The target is a GatB/YqeY domain-containing protein from Bradymonadales, possibly a single domain of it.

Target sequence: MASIFERIQDETKDAMRARDTERATALRMLTSALKNKQIDLRRELTDEDAIDVLSTEAKKRREASEAYRTGGRDELADKEERELHLVEKYLPQQLTDAEASAIVAEAITESGAESRRDMGKVMAVVMPRLKGRYDGSKVKDLVMAKLD

Starting binder sequence: SKEEKKEKKFEKLKKKIEKEMELIKEEYPDVLSPEVVELLKKQALEQARKEVGHPDFFYPQLDFVNKIVVKFLIEQ

Folding the sequences together gives this model.
């Protein structure tokens, strides 16, 4: 079974064979980010490592798209969104806010958390379940909304 | 000064370009001879000079570098 990194490398080759310059360029950007992470870690990447890198790349493109929209640069925002969708192909299926809230609720019950003092217990249970599937910066807010 | 800020941005970008070109050279050694790598790097640095002064140069930091390389590889 091919790793996420191997799949991206294979898809880059396919994009070049198809002369799909935009897709090949975007895939090369992901390859560069993954190679840099591998150098930093000084070991082969696991799929978990790749998910961390790609989640960061997705967040960057999401933020860039929002900034371009606010600035009235819709063409540039559209490009960032196309690249975001490309990155998301390699991430676990993304959760809606409703789906993430449900998983948070389950984690609260399973952890036995009763108050915001138990935030760490809840986060320890929920974060592995949401990793790569939901914006990590929003998870704490979902937990806070459900705890007193 | 305005010119000093542009030069600092260019120097940061130049370092990133040089690092990226080293990674690309290792990835495609049979197609990217040392001479071709130098040519593509010079093209990337020329474009970098144009990019650092452009108002849209905020998020796609190395996109133009990879585009230059991909265009060359596709045309081979």
């Amino acid at each position: 079974m091919a790793s996420i990194f191997e799949r991206i490398q294979d898809e880059t080759k396919d994009a070049m064979r198809a002369r799909d310059t935009e897709r090949a360029t975007a895939l090369r950007m992901l390859t560069s980010a993954l190679k840099n992470k591998q150098i930093d870690l000084r070991r082969e990447l696991t799929d978990e490592d790749a998910i961390d890198v790609l989640s960061t790349e997705a967040k960057k493109r999401r933020e860039a798209s929002e900034a371009y929209r606010t600035g009235g640069r819709d063409e540039l925002a559209d490009k960032e969104e196309r690249e975001l969708h490309l990155v998301e192909k390699y991430l676990p299926q993304q959760l809606t806010d409703a789906e993430a809230s449900a998983i948070v609720a389950e984690a609260i019950t399973e952890s036995g958390a009763e108050s915001r003092r138990d935030m760490g217990k809840v986060m320890a249970v929920v974060m592995p379940r949401l990793k790569g599937r939901y914006d990590g910066s929003k998870v704490k807010d979902l937990v806070m909304a459900k705890l007193d | 000064s305005k010119e000093e800020k542009k030069e600092k941005k260019f120097e940061k970008l130049k370092k990133k370009i040089e690092k990226e070109m080293e990674l690309i050279k290792e990835e495609y050694p049979d197609v990217l001879s040392p001479e071709v790598v130098e040519l593509l790097k010079k093209q990337a640095l020329e474009q970098a000079r144009k990019e650092v002064g452009h108002p849209d140069f905020f998020y796609p930091q190395l996109d133009f570098v990879n585009k230059i390389v991909v265009k060359f590889l596709i045309e081979q």

All structures and outcomes are computed, with rankings that reflect predicted interface quality and have not been tested experimentally.

The binder variant p.Asp56Ile/p.Asp63Asn/p.Ile74Glu ranks worse than the starting design. Binder positions 56 and 63 lose their salt bridges to target Arg73 and Lys79, respectively. Binder Ile74 lies against target Met16, Arg19 and Thr21, whereas the charged glutamate keeps only Thr21. The binder also shifts, so no single loss can be blamed.

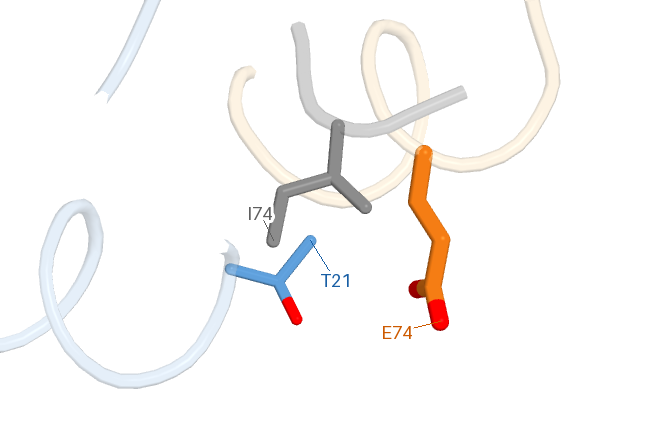
p.Ile74Glu near target Thr21, with the old binder laid onto the new pose (old side chain gray, new orange, target residues blue). Only one of the repeated predictions is pictured each time, with dashes for its possible hydrogen bonds; the text follows the consensus of the predictions, so the two can differ.

The pair p.Tyr59Met/p.Asp63Ser is expected to hurt. In the binder's loop, Tyr59 rests against target Ala64 and Ala67, but methionine finds no stable partner. Binder Ser63 meets target Met29 and replaces the Lys79 salt bridge with a hydrogen bond, probably a weaker link. The starting design remains the current lead.

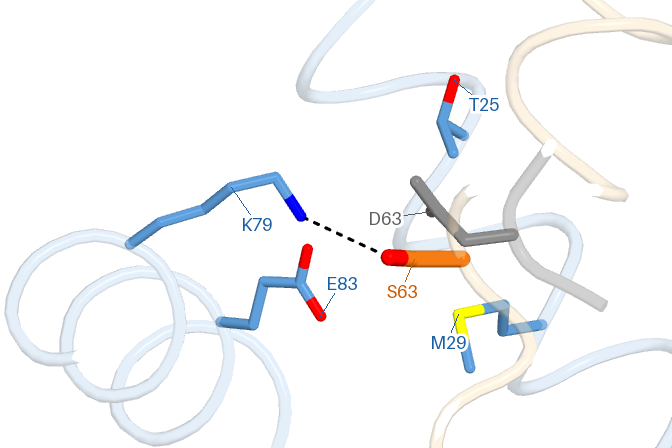
p.Asp63Ser with target Thr25, Met29, Lys79 and Glu83.

With p.Glu20Lys/p.Leu73Glu, the design ranks far worse and cannot be placed reliably on the target. Glu20, in binder helix 1, normally forms a salt bridge with target Arg28 and a hydrogen bond with Ser32, and lysine would likely repel that arginine. In binder helix 3, a charge replaces the leucine that covers target Met16.

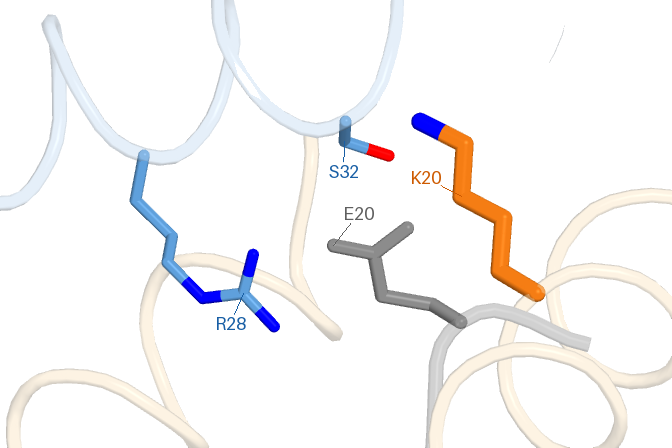
p.Glu20Lys with target Arg28 and Ser32.

Variant p.Glu20Trp/p.Leu23Phe ranks far worse, leaving the binding mode uncertain. Tryptophan cannot form the salt bridge to target Arg28, and binder Leu23 only grazes target Ser32, Asn36 and Ile39. Two aromatic rings may crowd this largely polar surface.

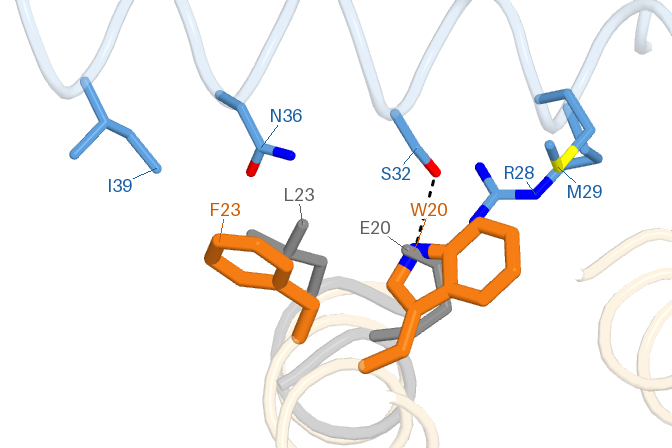
p.Glu20Trp/p.Leu23Phe with target Arg28, Met29, Ser32, Asn36 and Ile39.

The combination p.Glu20Lys/p.Asp56Lys/p.Leu73Glu is expected to hurt greatly. No dependable complex emerges. Binder Lys56 would put a positive charge where aspartate pairs with target Arg73, but the other two substitutions already fare as badly without it.

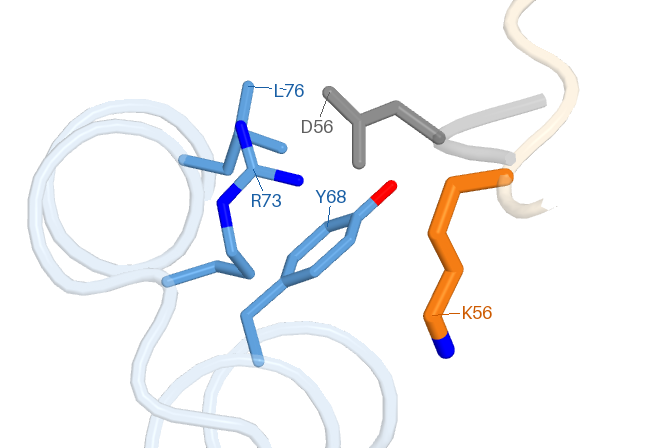
p.Asp56Lys, laid onto the earlier design's pose, with target Tyr68, Arg73 and Leu76.

Variant p.Tyr59Lys/p.Val70Met ranks better and becomes the current lead. Binder position 59 trades contact with target Ala64 and Ala67 for salt bridges to Glu80 and Glu83, which plausibly outweigh the nearby positive charge of target Arg61. Binder Met70 keeps valine's contacts with target Ala24 and Arg28 but leaves Thr21. The gain cannot be divided between the two substitutions.

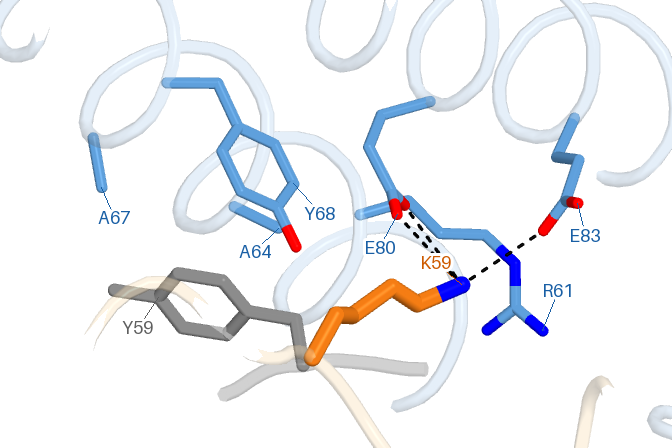
p.Tyr59Lys with target Arg61, Ala64, Ala67, Tyr68, Glu80 and Glu83.

Against this new lead, p.Lys19Phe/p.Asp63Asn ranks worse. Binder Phe19 still touches target Asn36 but lacks lysine's hydrogen bond to it. Binder Asn63 meets target Met29 and avoids the like charges of Glu80 and Glu83, yet gives up the Lys79 salt bridge. The lost polar links may outweigh that relief.

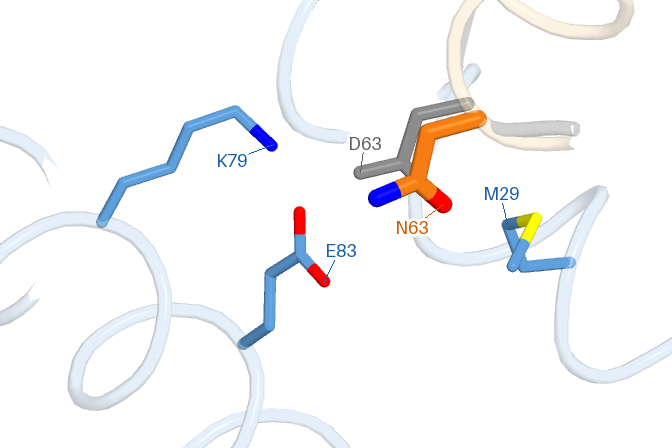
p.Asp63Asn with target Met29, Lys79 and Glu83.

Introducing p.Lys59Leu/p.Leu62Met/p.Ile74Asp is expected to hurt greatly, and the binder's placement becomes unreliable. Leucine cannot keep the salt bridges from binder position 59, and methionine reshapes the contact with target Met29. Binder Asp74 would bring a short, charged side chain to the partly nonpolar patch around target Met16.

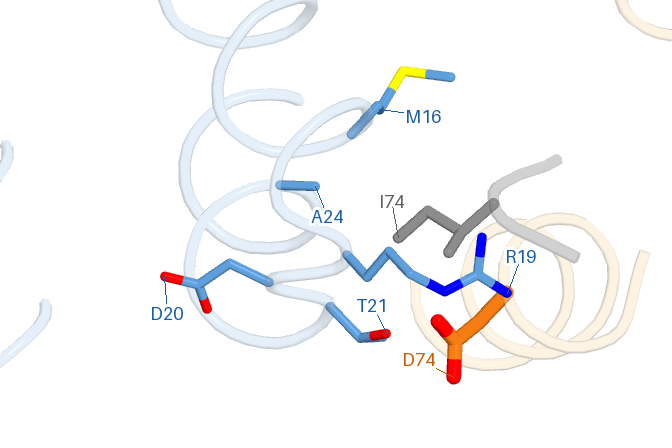
p.Ile74Asp, laid onto the earlier design's pose, with target Met16, Arg19, Asp20, Thr21 and Ala24.

Variant p.Glu20Asp/p.Phe57Thr/p.Phe58Ile ranks far worse. Binder Asp20 keeps the charge but seems too short to reach target Arg28 and Ser32, merely brushing Asn36. In the binder's loop, position 57 stays unengaged, while Ile58 settles against target Ala64, Ala67 and Tyr68. The salt bridge from binder Asp63 to target Lys79 also disappears.

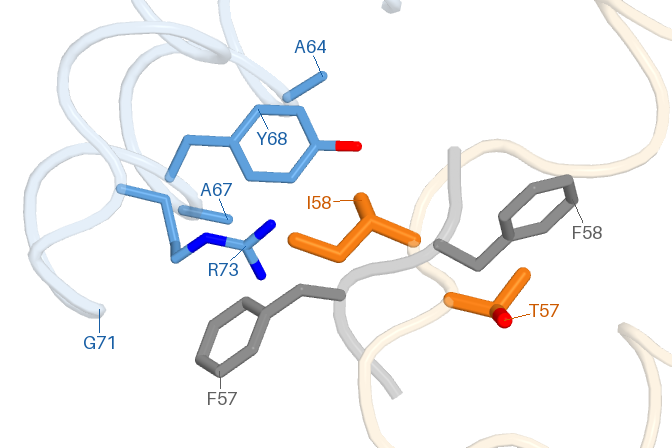
p.Phe57Thr/p.Phe58Ile with target Ala64, Ala67, Tyr68, Gly71 and Arg73.

The set p.Leu39Lys/p.Asp63Glu/p.Phe64Pro is expected to help and is carried forward. Binder Glu63 keeps the salt bridge to target Lys79, touches Met29 and no longer sits near Glu80, perhaps owing to its extra length. Binder Asn66 gains a hydrogen bond to target Arg28. Binder positions 39 and 64 make no lasting target contact before or after, though indirect effects are possible.

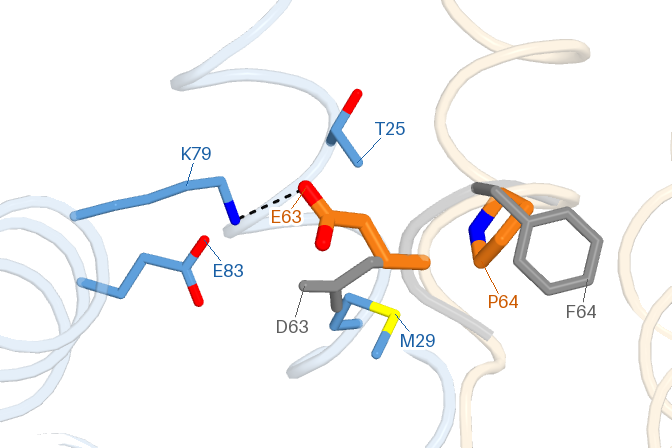
p.Asp63Glu/p.Phe64Pro with target Thr25, Met29, Lys79 and Glu83.

With p.Leu62Asp/p.Met70Glu, the design ranks far worse than the current lead and has no credible docking arrangement. Binder Leu62 covers target Met29, and binder Met70 lies against target Ala24 and Arg28. Carboxylates are costly to shield from water, which may explain the result despite the nearby arginine.

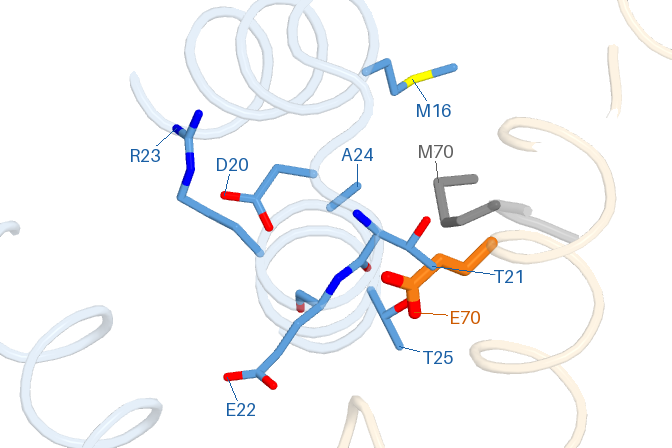
p.Met70Glu, laid onto the earlier design's pose, with target Met16 and Asp20 through Thr25.

Variant p.Gln47Glu/p.Lys71Glu/p.Phe72Tyr ranks better and becomes the current lead. Binder Glu71 rests against target Thr21, which lysine only skims, while binder positions 47 and 72 remain without stable target partners. Binder Glu75 gains a salt bridge to target Arg19, possibly helped by the loss of a nearby positive charge. Binder Asp56 gives up target Arg73 and lies against Tyr68, keeping a hydrogen bond to it.

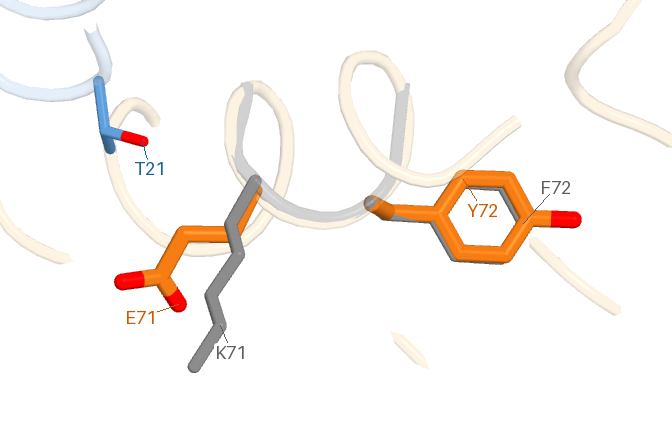
p.Lys71Glu/p.Phe72Tyr with target Thr21.

The substitutions p.Glu63Tyr/p.Leu73Met/p.Ile74Phe are together expected to hurt greatly. The complex is no longer well defined. Binder Tyr63 cannot form the salt bridge to target Lys79. Binder positions 73 and 74 stay hydrophobic, but their new shapes may fit poorly around target Met16.

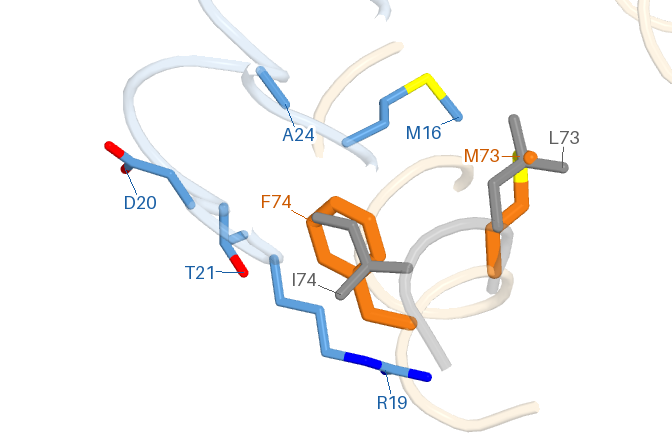
p.Leu73Met/p.Ile74Phe with target Met16, Arg19, Asp20, Thr21 and Ala24.

Variant p.Glu20Leu/p.Glu27Met/p.Asp56Glu ranks far worse, with no trustworthy placement. Binder Glu27 pairs with target Arg28 and Lys35, so neutralizing it along with Glu20 removes both acidic partners of Arg28. Lengthening binder Asp56 might also disturb its hydrogen bond to target Tyr68.

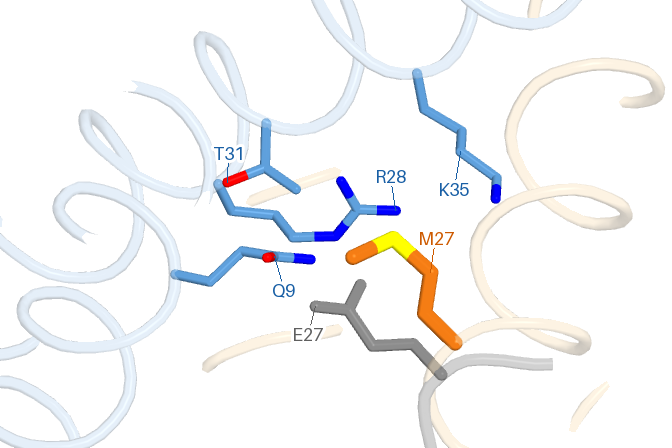
p.Glu27Met with target Gln9, Arg28, Thr31 and Lys35.

A far worse ranking follows p.Tyr28Leu/p.Met70Gln, and the binder's position is unresolved. Binder Tyr28, in a loop, only lightly contacts target Thr12 and Met16. Glutamine resembles methionine in size, so its polarity is a plausible liability beside target Ala24, although the loop substitution may contribute.

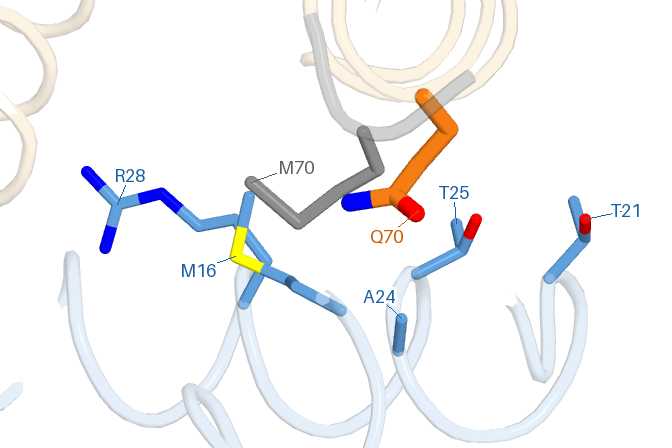
p.Met70Gln with target Met16, Thr21, Ala24, Thr25 and Arg28.

Combining p.Glu20Ile/p.Glu27Met/p.Glu75Lys is expected to hurt greatly. No reliable interface is predicted. The binder loses the acids that pair with target Arg28 and Lys35, and its Lys75 would likely repel target Arg19.

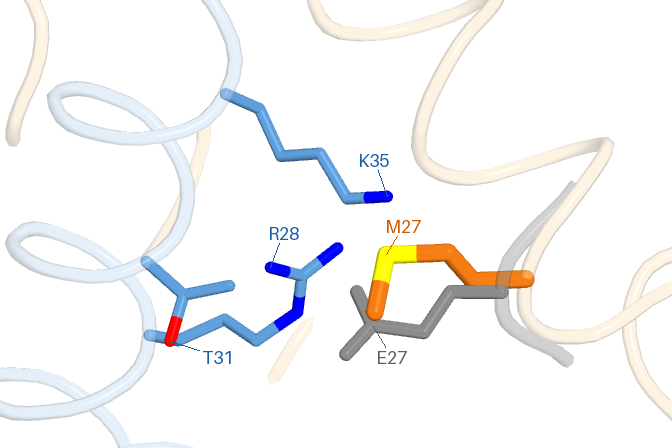
p.Glu27Met with target Arg28, Thr31 and Lys35.

Variant p.Glu27His/p.Phe58Leu/p.Glu75Ser ranks far worse and yields no convincing complex. Even with binder Glu20 intact, histidine and serine lack the charge behind the other salt bridges to target Arg28, Lys35 and Arg19. Binder Leu58 also offers less surface than the phenylalanine that now lies against target Ala64, Ala67 and Tyr68.

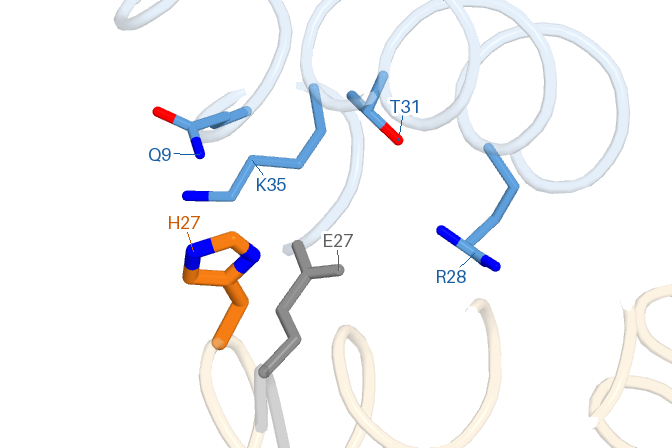
p.Glu27His with target Gln9, Arg28, Thr31 and Lys35.

The best design overall carries p.Leu39Lys/p.Gln47Glu/p.Tyr59Lys/p.Asp63Glu/p.Phe64Pro/p.Val70Met/p.Lys71Glu/p.Phe72Tyr. It ranks far better than the start, and its interface is predicted with confidence.

Final binder sequence: SKEEKKEKKFEKLKKKIEKEMELIKEEYPDVLSPEVVEKLKKQALEEARKEVGHPDFFKPQLEPVNKIVMEYLIEQ

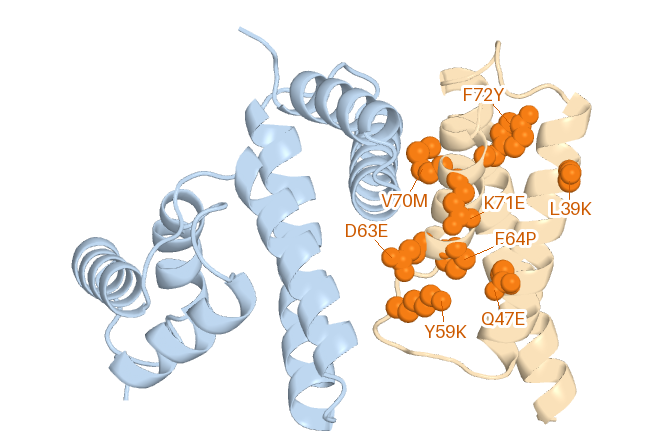
The final complex, with the target pale blue, the binder pale orange and side chains that differ from the start as orange spheres.

Although no substitution is tested alone, the predictions favor acidic binder residues facing the target's basic ones: Glu20 and Glu27 at Arg28, Glu27 also at Lys35, Glu63 at Lys79, and Glu75 at Arg19. Hydrogen bonds from binder Asn66 to target Arg28 and from binder Asp56 to target Tyr68 accompany these pairs. The salt bridges of binder Lys59 do not persist in the final model, so their importance is less certain.

Between the charges, the predictions favor nonpolar binder side chains: Phe58 against target Ala64, Ala67 and Tyr68, Leu62 against Met29, Met70 against Ala24 and Arg28, and Leu73 and Ile74 against Met16. They disfavor variants that neutralize or reverse the salt-bridging acids, shorten binder Glu20, place polar or charged groups at binder positions 62, 70, 73 or 74, or put an aromatic ring at 74.